# Substitutions in an antibody Fv against a DUF2249 protein

A cysteine lies next to a proline in a loop of the DUF2249 domain-containing protein from Gammaproteobacteria. It marks a site that also takes in a second loop and two helices, and the binder designed against that site is an antibody Fv. All complexes described here are models, and the binding outcomes are predictions drawn from them, not measurements.

Target sequence: MELDVSELEPCEPMMQIRAALEQLTVGESLVVYHRMEPVLLYPTLEQHGFSWRCETGVSHPVKLTIWRSA

Starting Fv: VH: EVQLVESGGGLIQPGGSLRLSCAASGFTLSDFPMSWVRQAPGKGLEWVSVILFGGITVYADSVKGRFTISRDNSKNTLYLQMSSLRAEDTAVYYCARIDDNHFAYWGQGTMVTVSS VL: DIQMTQSPFTLSASVGDRVTITCRASQSIRNHLNWYQQKPGKAPKLLIYAASTLHSGVPSRFSGSESGTDFTLTISSLQPEDFATYYCQQMYKFPWTFGQGTKVEIK

The two are predicted to dock like this:
Amino acid sequence: MELDVSELEPCEPMMQIRAALEQLTVGESLVVYHRMEPVLLYPTLEQHGFSWRCETGVSHPVKLTIWRSA
Amino acid sequence: EVQLVESGGGLIQPGGSLRLSCAASGFTLSDFPMSWVRQAPGKGLEWVSVILFGGITVYADSVKGRFTISRDNSKNTLYLQMSSLRAEDTAVYYCARIDDNHFAYWGQGTMVTVSS
Amino acid sequence: DIQMTQSPFTLSASVGDRVTITCRASQSIRNHLNWYQQKPGKAPKLLIYAASTLHSGVPSRFSGSESGTDFTLTISSLQPEDFATYYCQQMYKFPWTFGQGTKVEIK
Repeated sequence: MELDVSELEPCEPMMQIRAALEQLTVGESLVVYHRMEPVLLYPTLEQHGFSWRCETGVSHPVKLTIWRSA
Repeated sequence: EVQLVESGGGLIQPGGSLRLSCAASGFTLSDFPMSWVRQAPGKGLEWVSVILFGGITVYADSVKGRFTISRDNSKNTLYLQMSSLRAEDTAVYYCARIDDNHFAYWGQGTMVTVSS
Repeated sequence: DIQMTQSPFTLSASVGDRVTITCRASQSIRNHLNWYQQKPGKAPKLLIYAASTLHSGVPSRFSGSESGTDFTLTISSLQPEDFATYYCQQMYKFPWTFGQGTKVEIK
């Protein structure tokens, strides 16, 4: 499952990421392309049993991969 | 139209307690991280606390154990419960809505004065 | 904790001047740097987020840039309404921290 939020206006990236996470099942990954690392999402990911990996490129884009921990 | 209106400020003695309110309109408060930021007279801005998605709270060290951020979704209102107040807590207290990673909307602030 | 150091603390300028304010982070904050404007007796207003992105409704004479841990706010031609105090702020790691402010005054 892939989601590119890198050109969306403020609030839309977080809304779309959170909506996609609600549909994510064990064994699936959500790949998010973003123009900045969404660090305020991370405490919520941990609270709800998600794991993630953030990869930063040259200036752009940020690639965030999210999956269920168990 | 997004609006944030703080209230509950006033003059209080050291060691006292006070609850600040921030009434939100034009949006559902629980859909956004919400923060308190303060500014002592003639000084700069200082972050105080945030409530994130899922009700996760984080505090500046200067207020940990004394202040509690909370919200009442039925009233669309953010709170800051302050206890064991000190002279150093004297400030204008702003509430702010966070849009992703920045404070996009601010209230006009409420003044708290802690003095004998 | 990440300290944000602004320079200068006070700046005197005339209408039409190019104004540059700098902010240095004590460690990497990526592009998680915001700029706010505050006038006396008023709440801060967001100008720039993500180091260089102009907030909706902010005049194009404002711009932001970054180089490593050094960040710059530029006003290309100062207007009368731009006399204010400016704050940088990092939102990368808790605790979130502001610079001490730069007051832009009329010369």

Binder residues carry the prefix H: for the heavy chain or L: for the light chain, and target residues have no prefix. Numbering is sequential along each chain and follows no antibody scheme.

In the starting model, CDR-H3 meets P10 and C11, CDR-H2 lies against the helical residues M14, R18, P43, T44 and Q47, and the light chain covers M36, E37, V39 and L40. Each variant is built from and compared with the reference, the best design so far, which is initially the starting Fv.

## L:R30W

Owing to L:R30W, the complex is predicted to weaken. The CDR-L1 arginine forms a salt bridge with E37, whereas tryptophan only grazes T56. The indole apparently offers too little to replace the charge pair, and the reference keeps arginine.

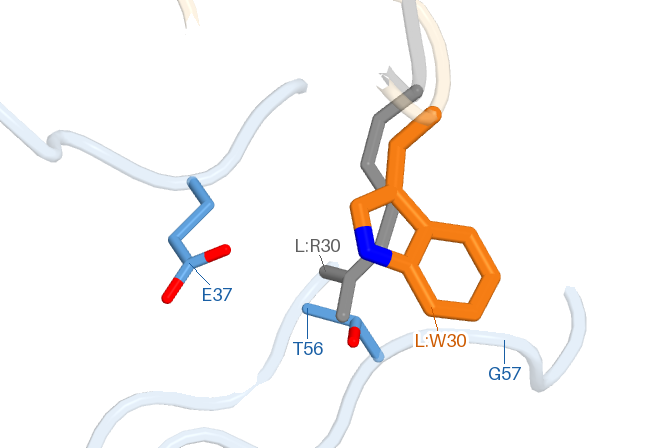
L:R30W is shown near E37 and T56, with the old side chain gray, the new one orange and target residues blue. Only one of the repeated predictions is pictured each time, with dashes for its possible hydrogen bonds; some don't hold up in repeat predictions, and the text doesn't count them.

## H:H102W

The predicted binding outcome for H:H102W, compared with the reference, is a wash. Histidine and tryptophan both rest against P10 from this CDR-H3 position. Aromatic rings often pair well with proline, but the larger ring finds no further partner, and histidine stays.

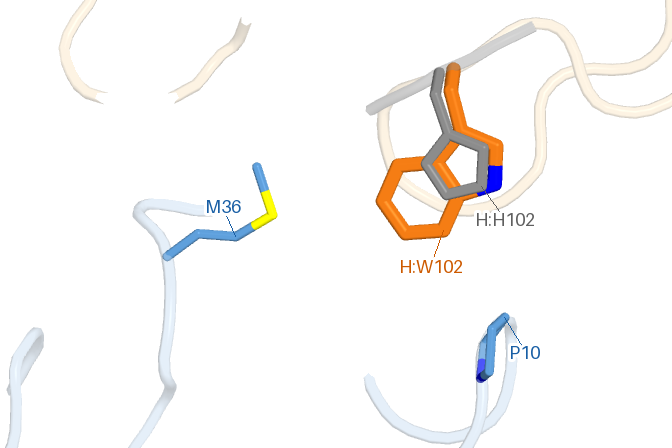
H:H102W is shown with P10 and M36.

## H:F53L and H:D100G

Together, H:F53L and H:D100G strongly disfavor predicted binding. In the reference, H:F53 of CDR-H2 lies across M14, R18 and T44, while H:D100 of CDR-H3 touches P10 and hydrogen-bonds to the C11 backbone. The variant cannot be placed reliably on the target, so its contacts are unknown and neither substitution can be singled out. Both are dropped.

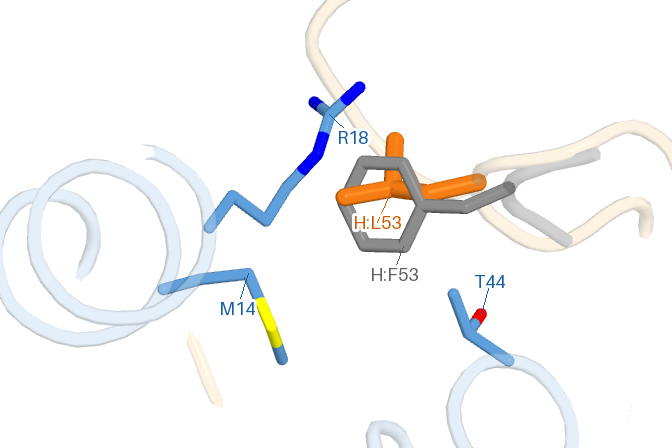
H:F53L is shown with M14, R18 and T44.

## H:F53Y

Once H:F53Y is introduced, the Fv is expected to bind about as before. Tyrosine preserves the packing against M14, R18 and T44, along with the hydrogen bond from its own backbone to T44. The added hydroxyl seems tolerated without being useful, and phenylalanine remains.

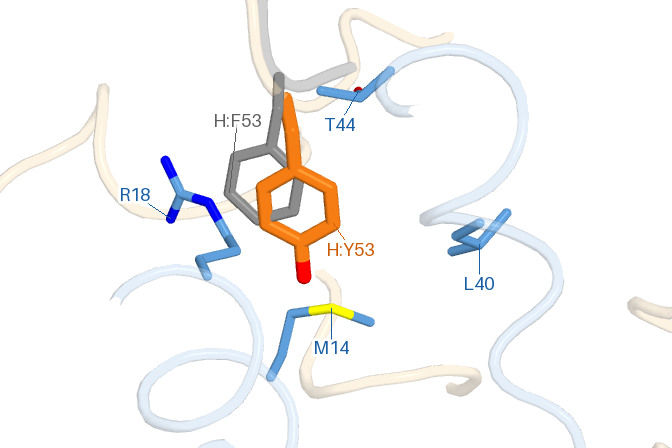
H:F53Y is shown with M14, R18, L40 and T44.

## H:D31L, H:I98V and L:F94H

Owing to H:D31L, H:I98V and L:F94H, the modeled complex weakens. Before and after, position H:31 in CDR-H1 only brushes R18, and H:98 and L:94, in the CDR3 loops, only brush L40. These contacts do not explain the loss, although removing a negative charge near arginine or hydrophobic surface near leucine could contribute. The reference stands.

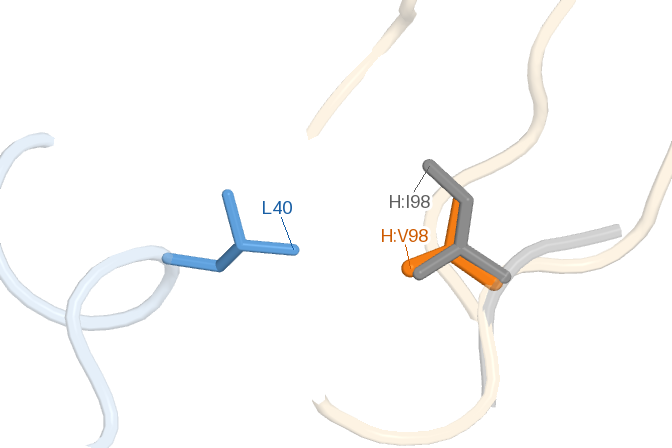
H:I98V is shown beside L40.

## L:W96L

Against the reference, the predicted outcome for L:W96L is a gain. The CDR-L3 tryptophan touches L40, while leucine has no persistent target contact. However, L:M91 and L:F94 now close against L40, and H:I56 reaches T44. Removing the bulky indole plausibly lets the surrounding residues fit more closely. This variant becomes the reference.

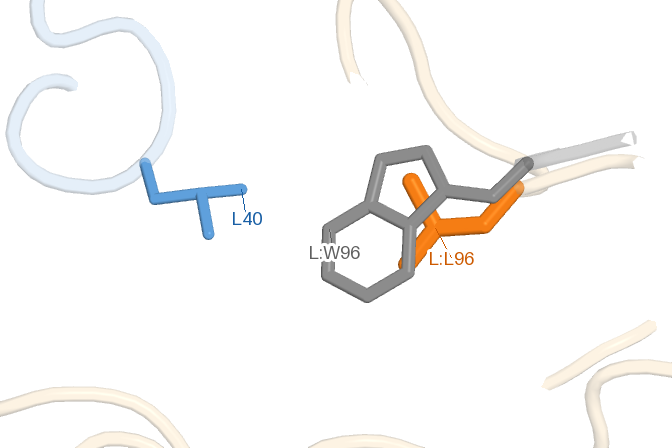
L:W96L is shown beside L40.

## H:F32L, H:F53L and H:D100S

Within the binding region, H:F32L, H:F53L and H:D100S strongly disfavor computed binding. The leucines keep the phenylalanines' partners: C11 for H:32, and M14, R18 and T44 for H:53. Serine gives up the aspartate's P10 contact and C11 backbone hydrogen bond, and merely skims H34 and L40.

A new salt bridge from H:D31 to R18 and a contact from H:D99 to P10 do not compensate. The lost hydrogen bond is a plausible cause, but leucine may also cover the target less well than a ring. None is retained.

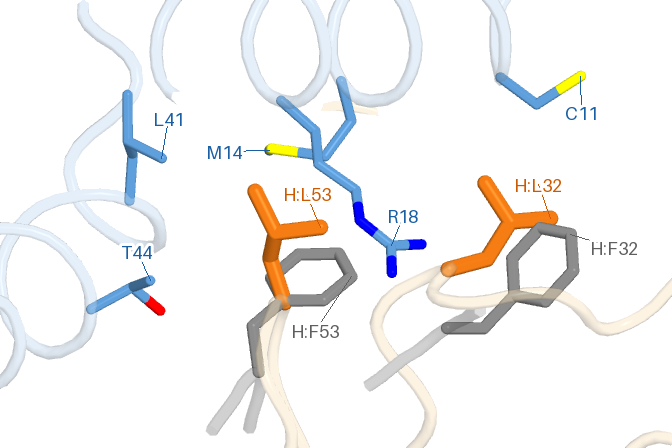
H:F53L and H:F32L are shown with C11, M14, R18 and T44.

## H:P33I and L:F94L

With H:P33I and L:F94L in place, the Fv is predicted to bind more tightly. The CDR-H1 proline has no lasting contact, but isoleucine reaches L40, and the CDR-L3 leucine maintains the phenylalanine's contact with that residue. Meanwhile, H:D100 trades its P10 contact for a hydrogen bond to the M14 backbone.

Aliphatic side chains from both chains now meet L40, which probably helps bury it, though their separate contributions are unknown. Both substitutions enter the reference.

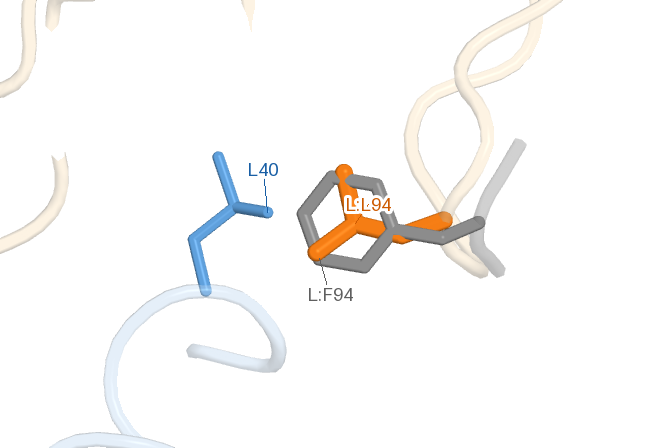
L:F94L is shown beside L40.

## L:H32L

With L:H32L, the modeled complex stays about as stable as before. The CDR-L1 histidine spans M36, E37 and V39, whereas leucine reaches only M36. New contacts may offset the difference, since L:N31 hydrogen-bonds to the R35 backbone and framework residue L:Y49 meets M36. The reference keeps histidine.

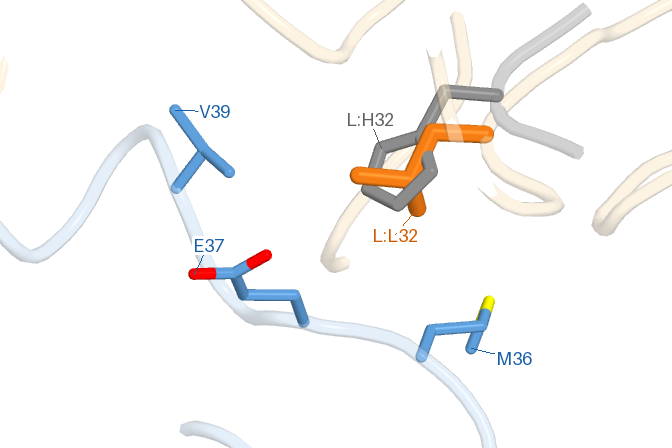
L:H32L is shown with M36, E37 and V39.

## H:G54N

The predicted outcome for H:G54N, relative to the reference, is a large loss. The CDR-H2 glycine sits lightly against T44, Q47 and H48. Asparagine presses against T44 and hydrogen-bonds to it and to Q47, but neighboring H:F53 loses both its packing and its backbone hydrogen bond to T44.

A side chain here probably disturbs the loop's fit against the helix, so new hydrogen bonds must be weighed against the contacts they displace. Glycine stays.

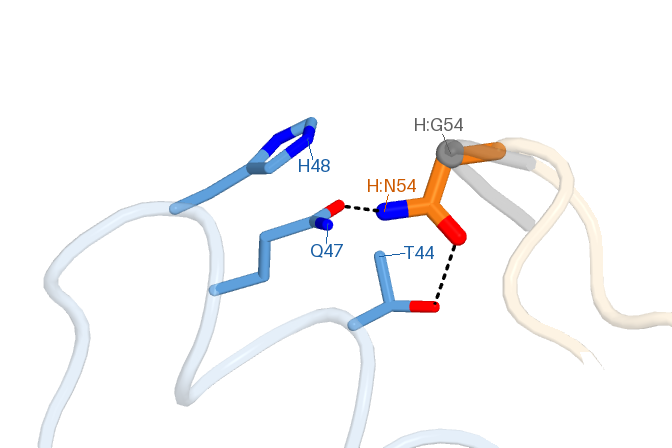
H:G54N is shown with T44, Q47 and H48.

## H:G54D and H:D100N

In combination, H:G54D and H:D100N strongly disfavor predicted binding. They replace the glycine beside T44 and the aspartate that touches P13 and hydrogen-bonds to the C11 and M14 backbones. No dependable arrangement of the complex emerges. Crowding in CDR-H2 and loss of a carboxylate suited to backbone NH groups are both possible explanations, and the reference is unchanged.

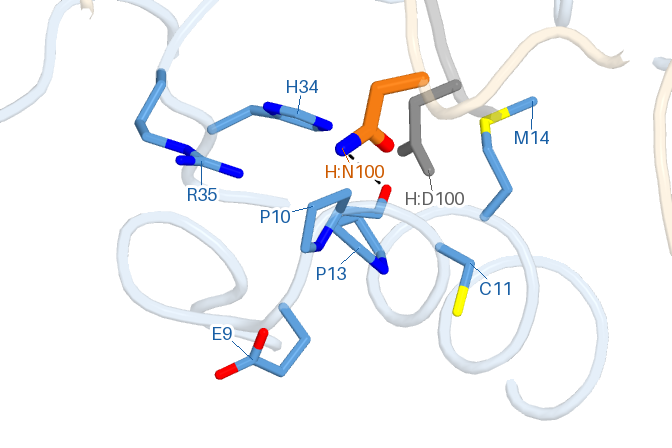
H:D100N is shown with P10, C11, P13, M14 and nearby target residues.

## H:I33F, H:F53Y and L:L94R

Once H:I33F, H:F53Y and L:L94R are made, the Fv is expected to bind far more loosely. H:F33 keeps L40 and adds M14, and H:Y53 adds L41. However, L:R94 leaves L40 for a glancing contact with P43, and H:D100 loses its bond to the M14 backbone.

Since H:F53Y alone is neutral in the starting Fv, suspicion falls on a charge beside L40 or excess bulk at H:33. The variant is discarded.

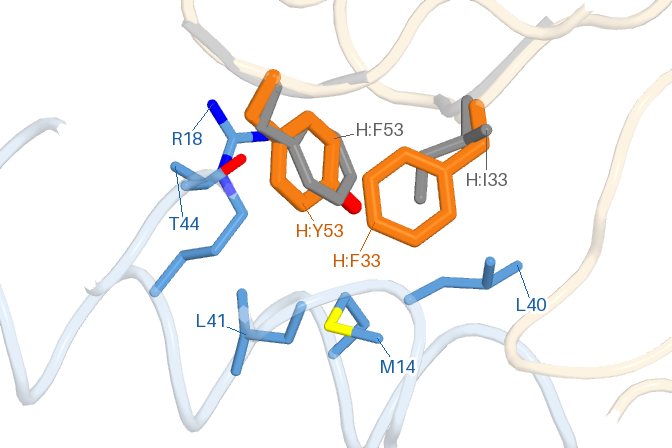
H:F53Y and H:I33F are shown with M14, R18, L40, L41 and T44.

## H:A104G, L:Y92R and L:K93Q

Owing to H:A104G, L:Y92R and L:K93Q, the complex is predicted to strengthen. The CDR-L3 tyrosine only grazes E37 and V39, whereas arginine forms a salt bridge with E37. Positions H:104 in CDR-H3 and L:93 in CDR-L3 make no sustained contact before or after, and H:D100 shifts its packing from P13 to C11.

The salt bridge is the most direct explanation, although the other substitutions could act through loop shape or charge. All three pass into the reference.

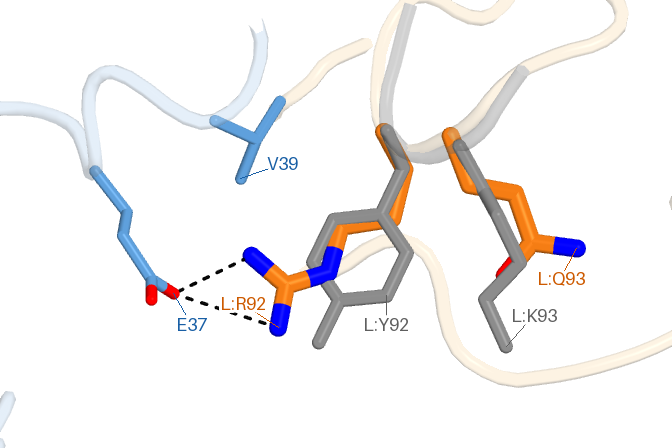
L:Y92R and L:K93Q are shown with E37 and V39.

## L:H32F and L:R92Y

Compared with the reference, the computed outcome for L:H32F and L:R92Y is a large loss. Phenylalanine keeps E37 and V39 but loses M36, and the restored tyrosine exchanges the E37 salt bridge for a faint V39 contact.

CDR-H3 is also affected: H:N101 gains a hydrogen bond to the E37 backbone, but H:D100 loses its C11 packing and M14 bond, and H:H102 leaves P10. The result fits a role for L:R92 without isolating it. Neither substitution is kept.

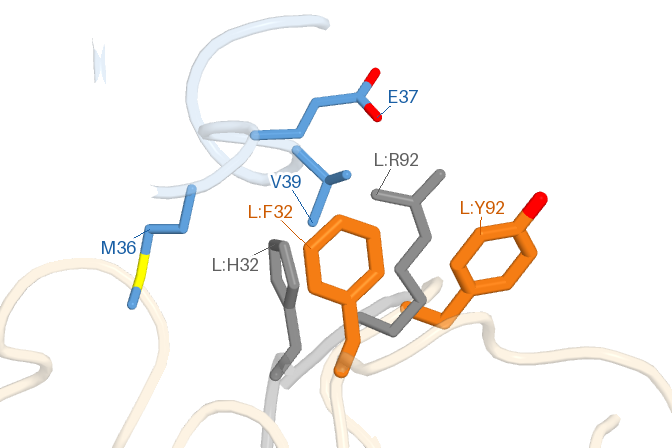
L:H32F and L:R92Y are shown with M36, E37 and V39.

## L:A50G

Within CDR-L2, L:A50G has a neutral influence on predicted binding. Alanine rests against M36, which glycine scarcely reaches. The methyl group's contact therefore appears to contribute little, and the reference retains alanine.

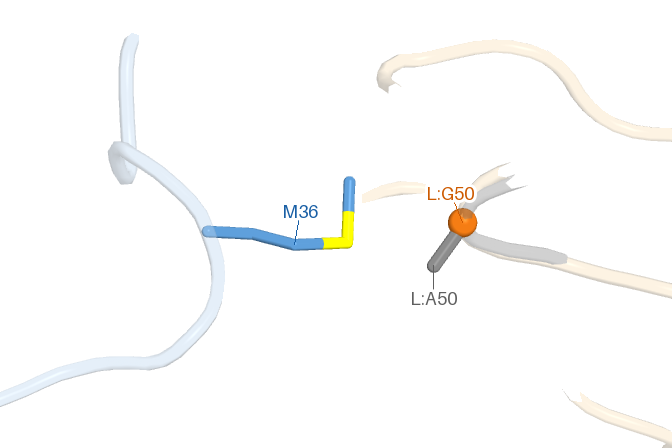
L:A50G is shown beside M36.

## H:I56T and H:D99L

With H:I56T and H:D99L introduced, the Fv is predicted to bind much more loosely. In CDR-H2, threonine keeps P43 and Q47 and hydrogen-bonds to the latter, but lacks isoleucine's T44 contact. In CDR-H3, leucine touches C11 as aspartate does. H:D100 gains P10, while H:F53 loses its packing against T44 and L:N31 loses M36.

Poorer coverage of T44 may be responsible, as may the missing charge at H:99. The reference stands.

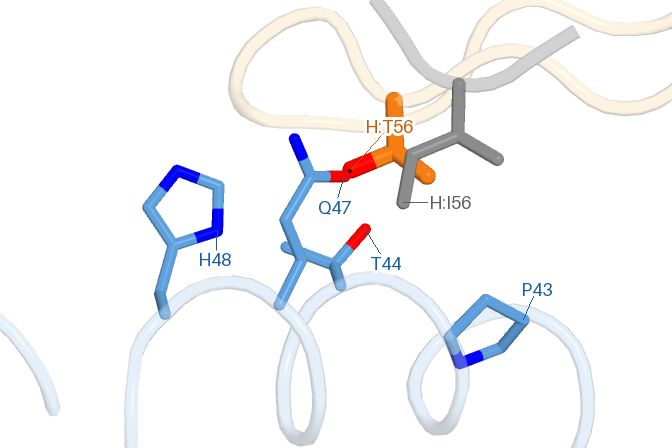
H:I56T is shown with P43, T44, Q47 and H48.

## H:S30Q, H:F53D and L:R92V

Owing to H:S30Q, H:F53D and L:R92V, the modeled complex weakens greatly. Glutamine in CDR-H1 loses serine's slight contact with R18. H:D53 retains the T44 interactions and forms a salt bridge with R18, but no longer covers M14. L:V92 cannot pair with E37 and only brushes V39.

Elsewhere, L:N31 loses M36, while H:L52, H:D100 and L:R30 gain packing against L40, P13 and E37, respectively. These gains apparently cannot replace the aromatic ring and the arginine together, and the variant is dropped.

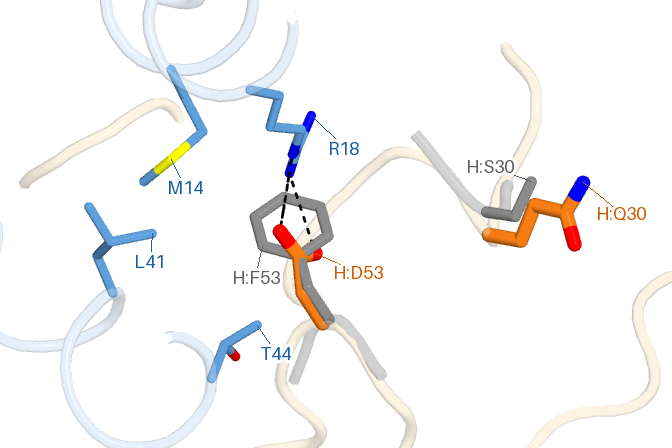
H:F53D and H:S30Q are shown with M14, R18, L41 and T44.

## The design with H:P33I, H:A104G, L:Y92R, L:K93Q, L:F94L and L:W96L

The best design overall combines these six substitutions. It is predicted to bind far better than the starting Fv, and its interface is modeled with confidence.

Final Fv: VH: EVQLVESGGGLIQPGGSLRLSCAASGFTLSDFIMSWVRQAPGKGLEWVSVILFGGITVYADSVKGRFTISRDNSKNTLYLQMSSLRAEDTAVYYCARIDDNHFGYWGQGTMVTVSS VL: DIQMTQSPFTLSASVGDRVTITCRASQSIRNHLNWYQQKPGKAPKLLIYAASTLHSGVPSRFSGSESGTDFTLTISSLQPEDFATYYCQQMRQLPLTFGQGTKVEIK

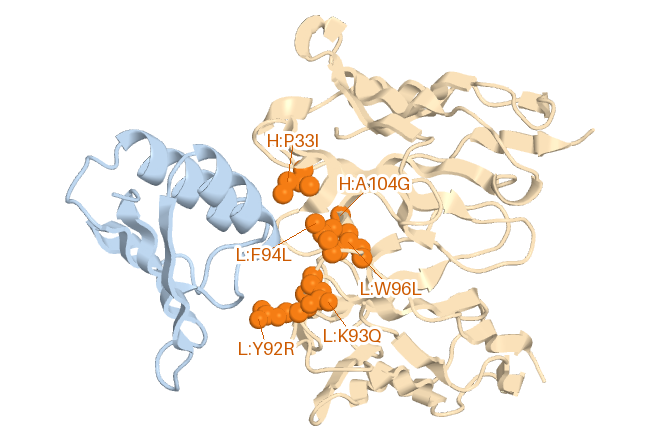
The final complex is shown with the target pale blue, the binder pale orange and side chains that differ from the start as orange spheres.

## What the predictions favor against this target

Around L40, the predictions favor medium-sized hydrophobic side chains, supplied by H:I33, H:I98, L:M91 and L:L94, with leucine preferred to tryptophan at L:96. Near E37 they favor arginine at L:30 and probably at L:92. Along the helices, they favor phenylalanine or tyrosine at H:53, glycine at H:54 and probably isoleucine at H:56, which together keep CDR-H2 against T44.

At the cysteine loop, the best model retains H:F32 and H:D99 against C11, with H:D100 bonded to the C11 and M14 backbones. Every variant that replaces H:D100 fares far worse, although each carries other substitutions too. Positions H:102, L:32 and L:50 tolerate the replacements tried.

The predictions argue against adding a side chain at H:54 or removing a salt bridge to E37. Less directly, they discourage losing the ring at H:53 and bringing bulk or charge beside L40. A new polar contact appears worthwhile only where it leaves the surrounding packing largely intact.